Side-chain choices for a nanobody against a FeoA-like protein

How can a binder cover exposed methionine, proline and phenylalanine side chains while also accommodating the arginines and lysines beside them? That is the problem a nanobody (VHH) faces at this site on the ferrous iron transporter FeoA-like domain-containing protein from Bacillota. All structures and binding outcomes here are computed, and none comes from an experiment.

Target sequence: MVLTDLRQGQKAVITNLAITNEVVKQRLLHMGMHEGEKICVKCVMPFGGPVMVEVDGQYICLRRKEAACIGVR

Starting nanobody: EVQLVESGGGVVQPGGSLRLSCAASGFTYSADFMYWYRQAAGIERELIASITIDGEAYYVDSVKGRFTISRDNSENTMYLQMNSLRAEDTGLYYCAAFYDYDDDYAMYWGQGTLVTVSS

The predicted pose of the binder on its target:
Amino acid sequence: MVLTDLRQGQKAVITNLAITNEVVKQRLLHMGMHEGEKICVKCVMPFGGPVMVEVDGQYICLRRKEAACIGVR
Amino acid sequence: EVQLVESGGGVVQPGGSLRLSCAASGFTYSADFMYWYRQAAGIERELIASITIDGEAYYVDSVKGRFTISRDNSENTMYLQMNSLRAEDTGLYYCAAFYDYDDDYAMYWGQGTLVTVSS
Repeated sequence: MVLTDLRQGQKAVITNLAITNEVVKQRLLHMGMHEGEKICVKCVMPFGGPVMVEVDGQYICLRRKEAACIGVR
Repeated sequence: EVQLVESGGGVVQPGGSLRLSCAASGFTYSADFMYWYRQAAGIERELIASITIDGEAYYVDSVKGRFTISRDNSENTMYLQMNSLRAEDTGLYYCAAFYDYDDDYAMYWGQGTLVTVSS
């Protein structure tokens, strides 16, 4: 299951970050997007827009292509 | 220095109109997406309208038909025309913009402009 499978308001736990862009991956890790962290989908923007999530009280904005590479359970 | 600055807020009677503006400065490119959010006292910010770089607009049901979002990419400015205002439209209105730089995408927020609808 990947982050983009979740609906707005849904919660899950991060299982992996299969992001190929290393600069983006390191930025997300620095912001707290680690395996085992709880994540909540706050907003899914229309027209292929970004996904806004909350991790450890912090709002993080993700492109759909990166969100589709984030494993969740 | 990059920033988004909202203007046009004020006090209006129910049924009145206001036009909000959001000027983006310090950015090299036009935002991929721009948004209006609203925050009533004691409530989290809620998305009310969005617009793509190509001018495609989305509205939540509570404002659809009353509010019109638009943007002028040459002036790096977004607008929200608010008609038929109601007391429940009172709140702090925020501009937000999403910029997609290949390795460094981010969402930016303005400071908000206050809209008060009261008789």

Numbering runs sequentially along each chain and follows no antibody scheme. Every mutation is in the binder, and each mutant is made from and compared with the incumbent, the best design so far.

Is the Y105S mutant a worse binder than the starting design?

Prediction: Yes, it binds worse. In CDR3, Y105 lies against target V24, L62 and R63 and makes a backbone hydrogen bond to target R27. With serine there is no reliable pose, which suggests that the ring helps seat the loop.

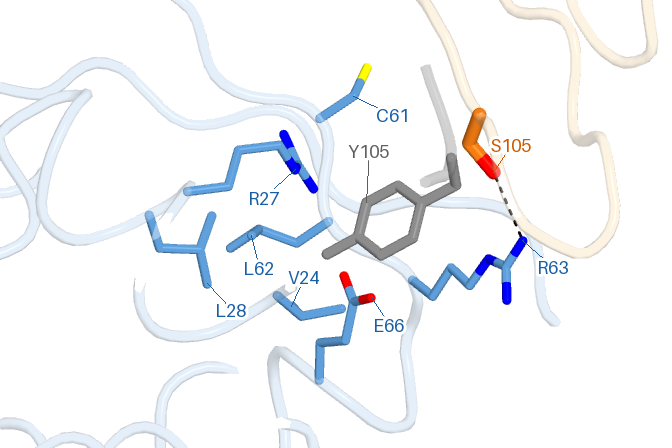
Y105S near target V24, R27, L62 and R63, with the old side chain gray, the new one orange and target residues blue. These views use one predicted model apiece and draw its polar contacts as dashes; the text follows the consensus of the predictions, so the two can differ.

Does Y58F show enhanced affinity over the incumbent?

Prediction: No, affinity is comparable. Without its hydroxyl, this CDR2 ring still meets target P46 but loses target F47, while binder Y105 gains contact with target E66.

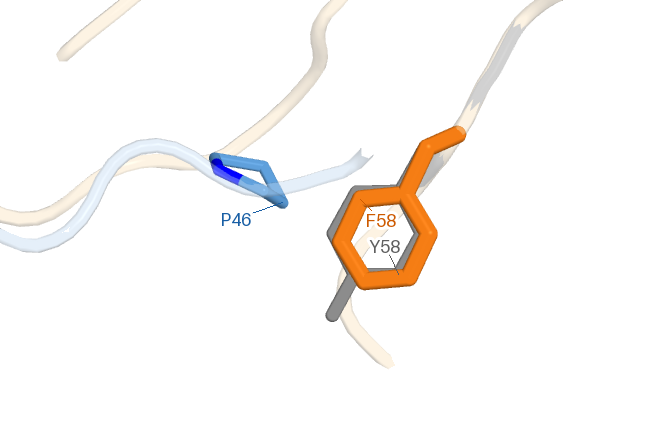
Y58F beside target P46, with the old binder laid onto the new pose.

Does F98M tighten or loosen the modelled complex?

Prediction: It loosens the complex. F98 in CDR3 rests on target P50, C61 and R63, whereas the mutant cannot be placed with confidence. Methionine is also hydrophobic, so the ring's flat, rigid shape probably matters.

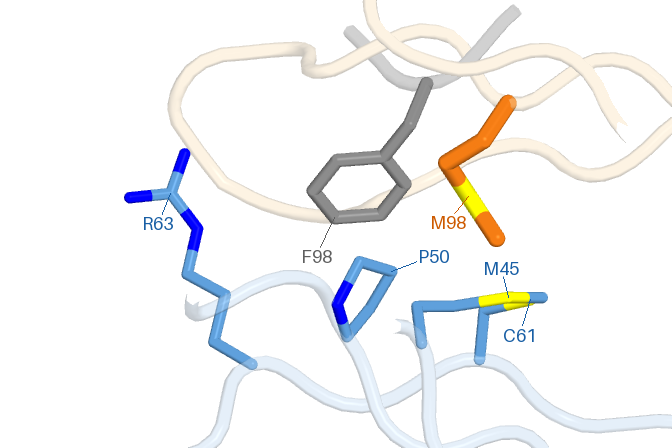
F98M among target M45, P50, C61 and R63.

Is D104Q expected to strengthen or weaken binding?

Prediction: Neither; binding stays about the same. The CDR3 aspartate forms a salt bridge with target R27, which neutral glutamine only grazes, and binder Y105 picks up target E66. This charge pair seems to contribute little overall.

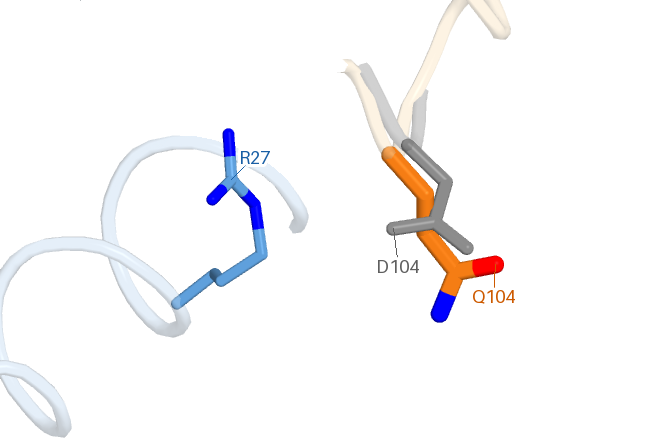
D104Q beside target R27.

Does Y35L leave the nanobody a worse binder?

Prediction: No, it binds about as well. Leucine covers target M45 from CDR1 as tyrosine does, so a nonpolar surface may suffice. Binder Y105 also gains hydrogen bonds to target E66 and the backbone of target R63.

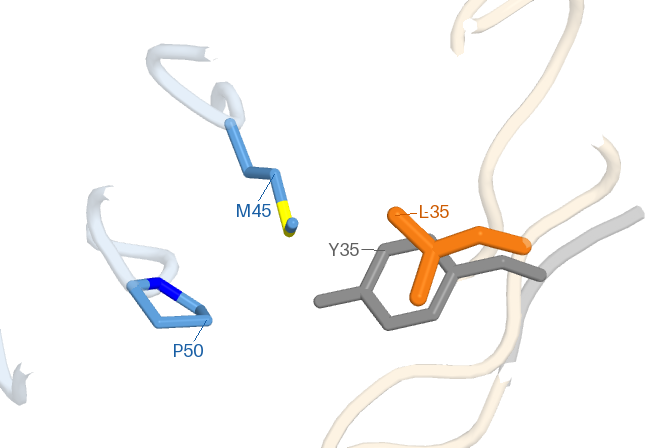
Y35L near target M45 and P50.

Does E56R enhance affinity over the incumbent?

Prediction: Yes, affinity is enhanced, and this mutant becomes the incumbent. Both side chains reach from CDR2 to target F47, and binder W109 gains contact with target M52. Arginine's flat, positive group may suit an aromatic neighbour better than a carboxylate does.

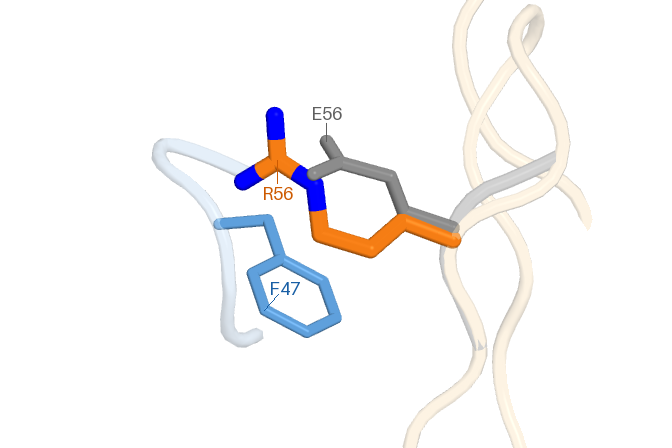
E56R beside target F47.

With R56 in place, does Y35W tighten or loosen the complex?

Prediction: Neither; it holds about as tightly. Tryptophan keeps target M45 and adds target C61, but binder Y37 loses M45, and binder F33 and Y58 lose target F47. These and other shifts may cancel out.

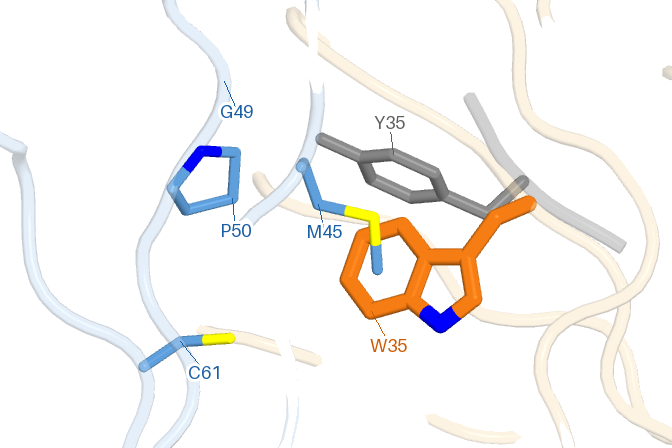
Y35W near target M45, P50 and C61.

Should F33V strengthen or weaken binding?

Prediction: It weakens binding. In CDR1, F33 spans target F47, G48, G49 and P50, while valine only brushes G49. Glycines leave the backbone open to a broad ring, and valine is probably too short to cover it.

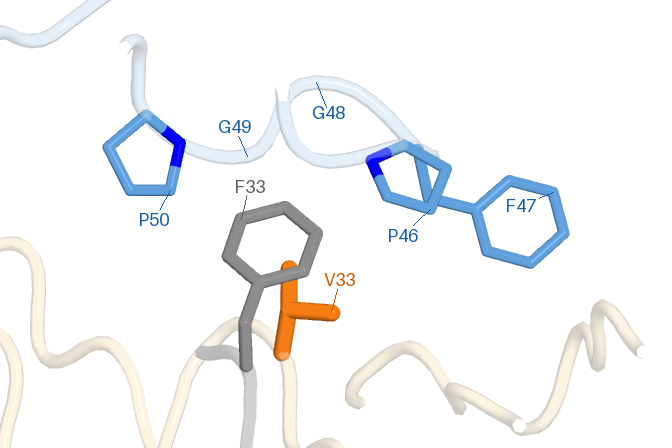
F33V along target P46 through P50.

Is Y105S a worse binder than the incumbent when both carry R56?

Prediction: Yes, far worse. Here the tyrosine contacts target V24, R27, C61, L62 and R63, with hydrogen bonds to R27 and the C61 backbone. Serine yields no dependable pose, presumably because it cannot fill that space.

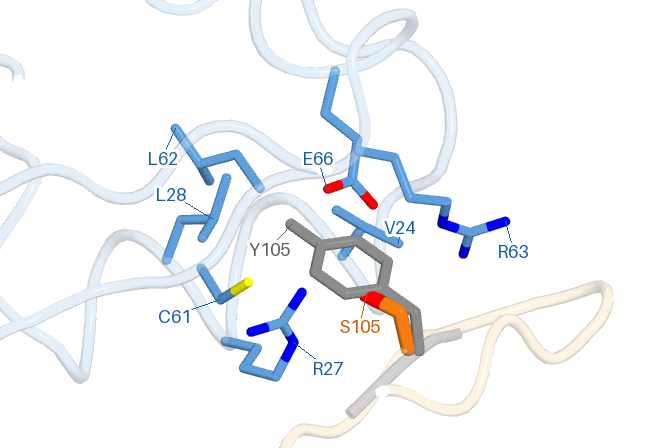
Y105S among target V24, R27, C61, L62 and R63.

Does the F98P mutant have higher affinity than the incumbent?

Prediction: No, affinity is greatly diminished. The ring that lies on target P50, C61 and R63 is gone, and the binding geometry becomes uncertain. Proline may also distort the base of CDR3.

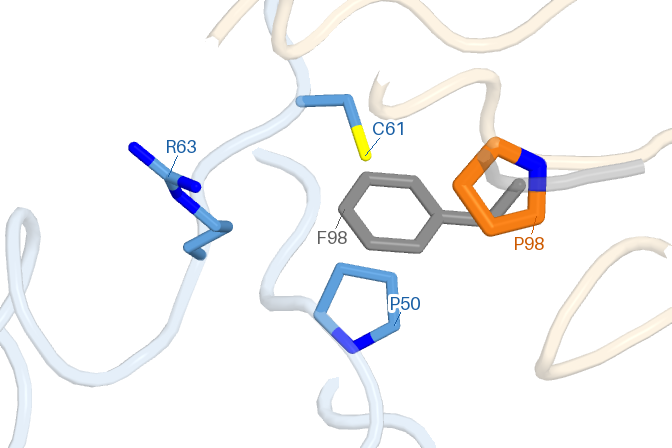
F98P near target P50, C61 and R63, with the mutant laid onto the earlier pose.

In the model, is the complex tighter or looser with D102Y?

Prediction: It is looser. The CDR3 aspartate only skims target N21 and R63. The tyrosine mutant gains a backbone hydrogen bond to R63, and binder D103 gains a hydrogen bond to target N21, so the contacts do not explain the decline.

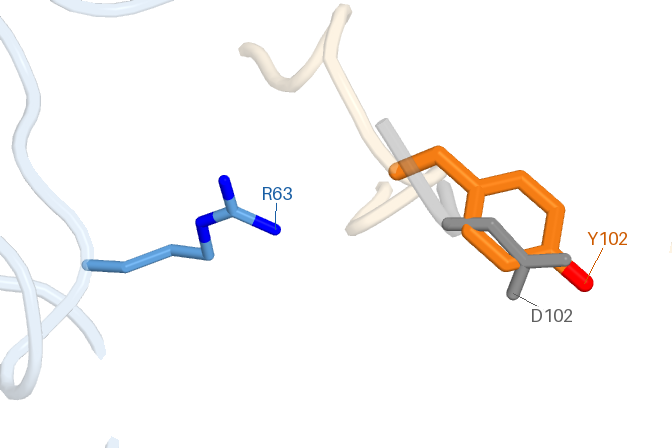
D102Y beside target R63.

Is Y35E predicted to strengthen or weaken binding?

Prediction: It weakens binding sharply. Tyrosine's contact with target M45 gives way to an unresolved pose. Since leucine and tryptophan are tolerated, the likely problem is burying a charge against methionine.

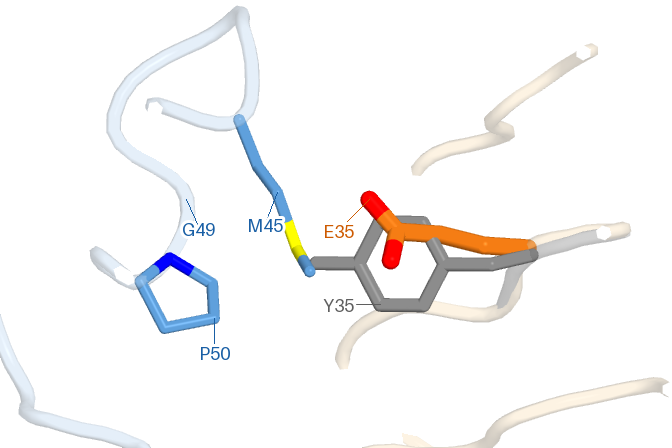
Y35E near target M45, G49 and P50, with the mutant laid onto the earlier pose.

Does the nanobody bind worse after S50Y?

Prediction: Yes, it does. The CDR2 serine hardly reaches target P46, while tyrosine presses on both M45 and P46. However, binder Y37, L47 and F98 lose target M45, C43 and R63 respectively, suggesting that the added bulk displaces its neighbours.

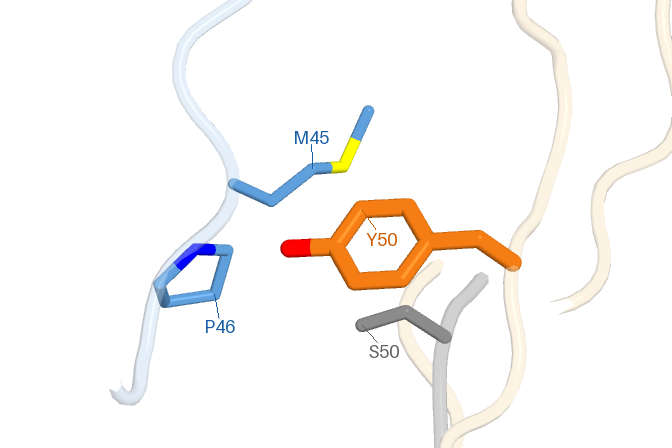
S50Y beside target M45 and P46.

Does Y101W show enhanced affinity over the incumbent?

Prediction: Yes, greatly enhanced, and W101 joins R56 in the new incumbent. The CDR3 tyrosine makes a backbone hydrogen bond to target R63, whereas tryptophan has no lasting target contact. Binder D102 now bonds to R63 instead and forms a salt bridge with target K65, although binder Y105 loses its bond to target R27 and binder W109 leaves target M52. The benefit may be indirect, arising from the shape of the loop.

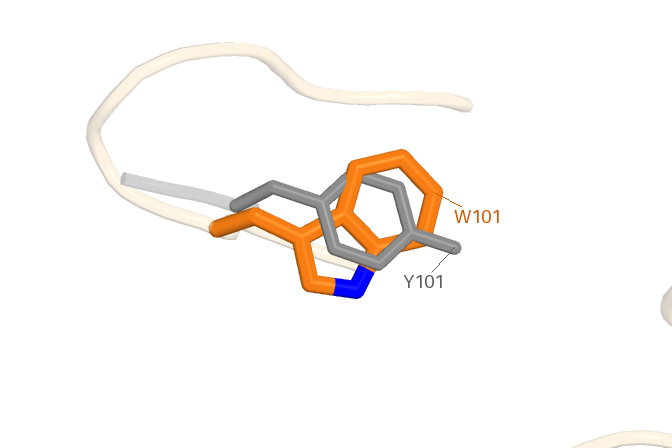
Y101W, with no target residue close enough to be drawn.

Does Y105W tighten or loosen the computed complex?

Prediction: It loosens it greatly. The larger ring keeps target V24 and R63 but trades packing against C61 and L62 for R27, L28 and E66. The salt bridge from binder D102 to target K65 disappears, as does contact between binder M107 and target M45. Fitting tryptophan may push CDR3 out of position.

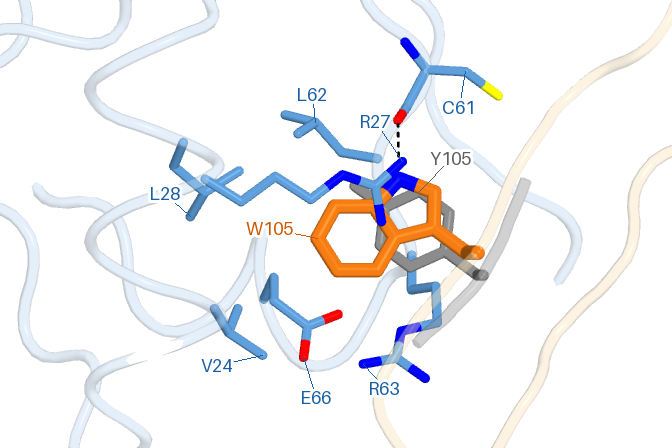
Y105W among target V24, R27, L28, R63 and E66.

With R56 and W101 present, does Y58F strengthen or weaken binding?

Prediction: It weakens binding. Both rings lie against target P46 and F47, so the contacts offer no reason why a previously neutral mutation now carries a cost.

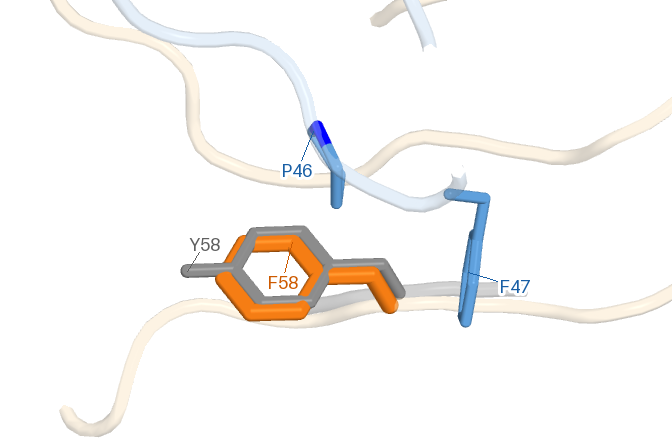
Y58F beside target P46 and F47.

Is the D100P mutant a worse binder than the incumbent?

Prediction: Yes, much worse. D100 in CDR3 forms a salt bridge with target R63, and the mutant has no trustworthy pose. Proline both removes the charge and restricts the backbone, and either could be responsible.

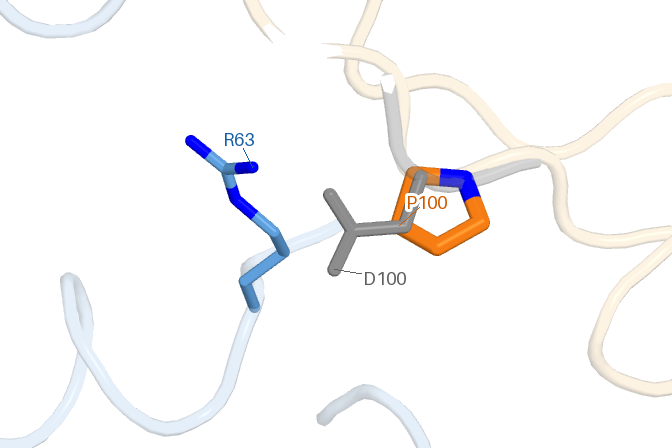
D100P near target R63, with the mutant laid onto the earlier pose.

Is affinity enhanced by Y58A?

Prediction: Yes, and this mutant becomes the incumbent. Alanine keeps tyrosine's contacts with target P46 and F47, and binder S50 now settles against P46. Removing the ring, which phenylalanine retains, may let CDR2 approach more closely.

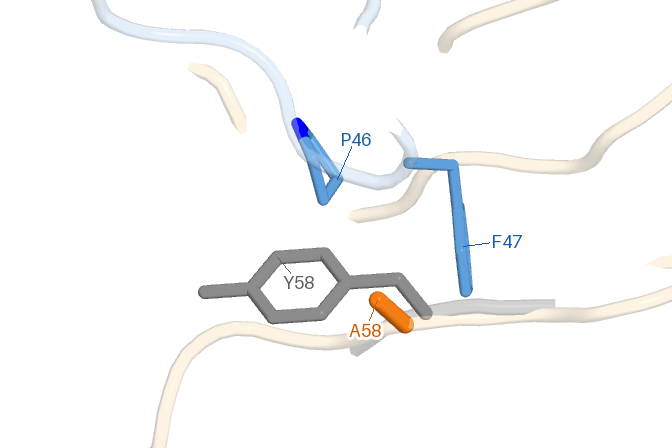
Y58A beside target P46 and F47.

Does F98Y make the modelled complex tighter or looser?

Prediction: It makes it looser. Tyrosine keeps target P50 and C61 but loses R63, whose hydrogen bonding shifts from binder D102 to binder W101 and Y105. The added hydroxyl seems a poor fit in this spot.

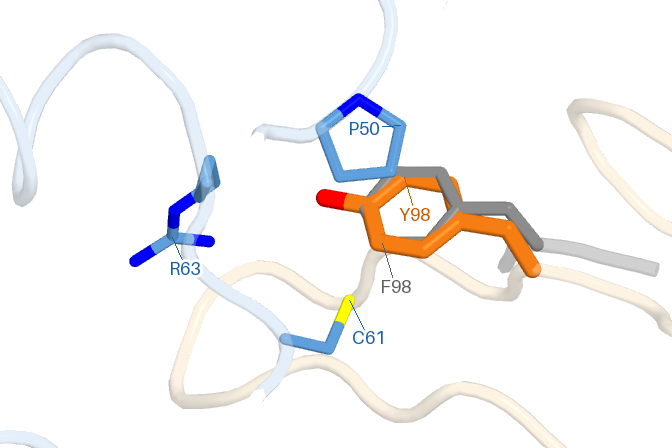
F98Y among target P50, C61 and R63.

The best design overall carries E56R, Y58A and Y101W. It is predicted to bind far better than the start, and its interface is modelled with confidence.

Final nanobody: EVQLVESGGGVVQPGGSLRLSCAASGFTYSADFMYWYRQAAGIERELIASITIDGRAAYVDSVKGRFTISRDNSENTMYLQMNSLRAEDTGLYYCAAFYDWDDDYAMYWGQGTLVTVSS

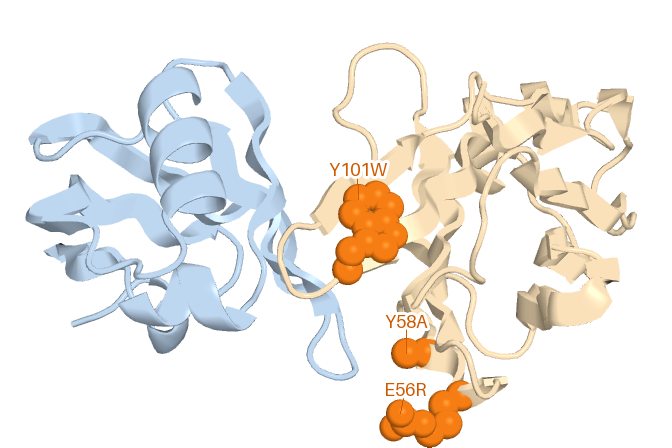
The whole final complex, with the target pale blue, the binder pale orange and side chains that differ from the start as orange spheres.

What, then, does this target want from a binder? The predictions favor three aromatic anchors: F33 over the target's F47 and G49, F98 on its P50, C61 and R63, and Y105 against its V24 and C61 through R63. Among the binder's acids, they favor keeping D100 opposite target R63 and D102 near target K65, while D104 tolerates glutamine.

Around target M45, P46 and F47, the predictions favor an uncharged, largely hydrophobic side chain at binder position 35, small ones at 50 and 58, and arginine at 56. Tryptophan is preferred at binder position 101, possibly for its effect on the loop. They argue against a negative charge at 35, bulk at 50, tyrosine at 102, proline at 98 or 100, shrinking any of the three anchors, or enlarging those at 98 and 105.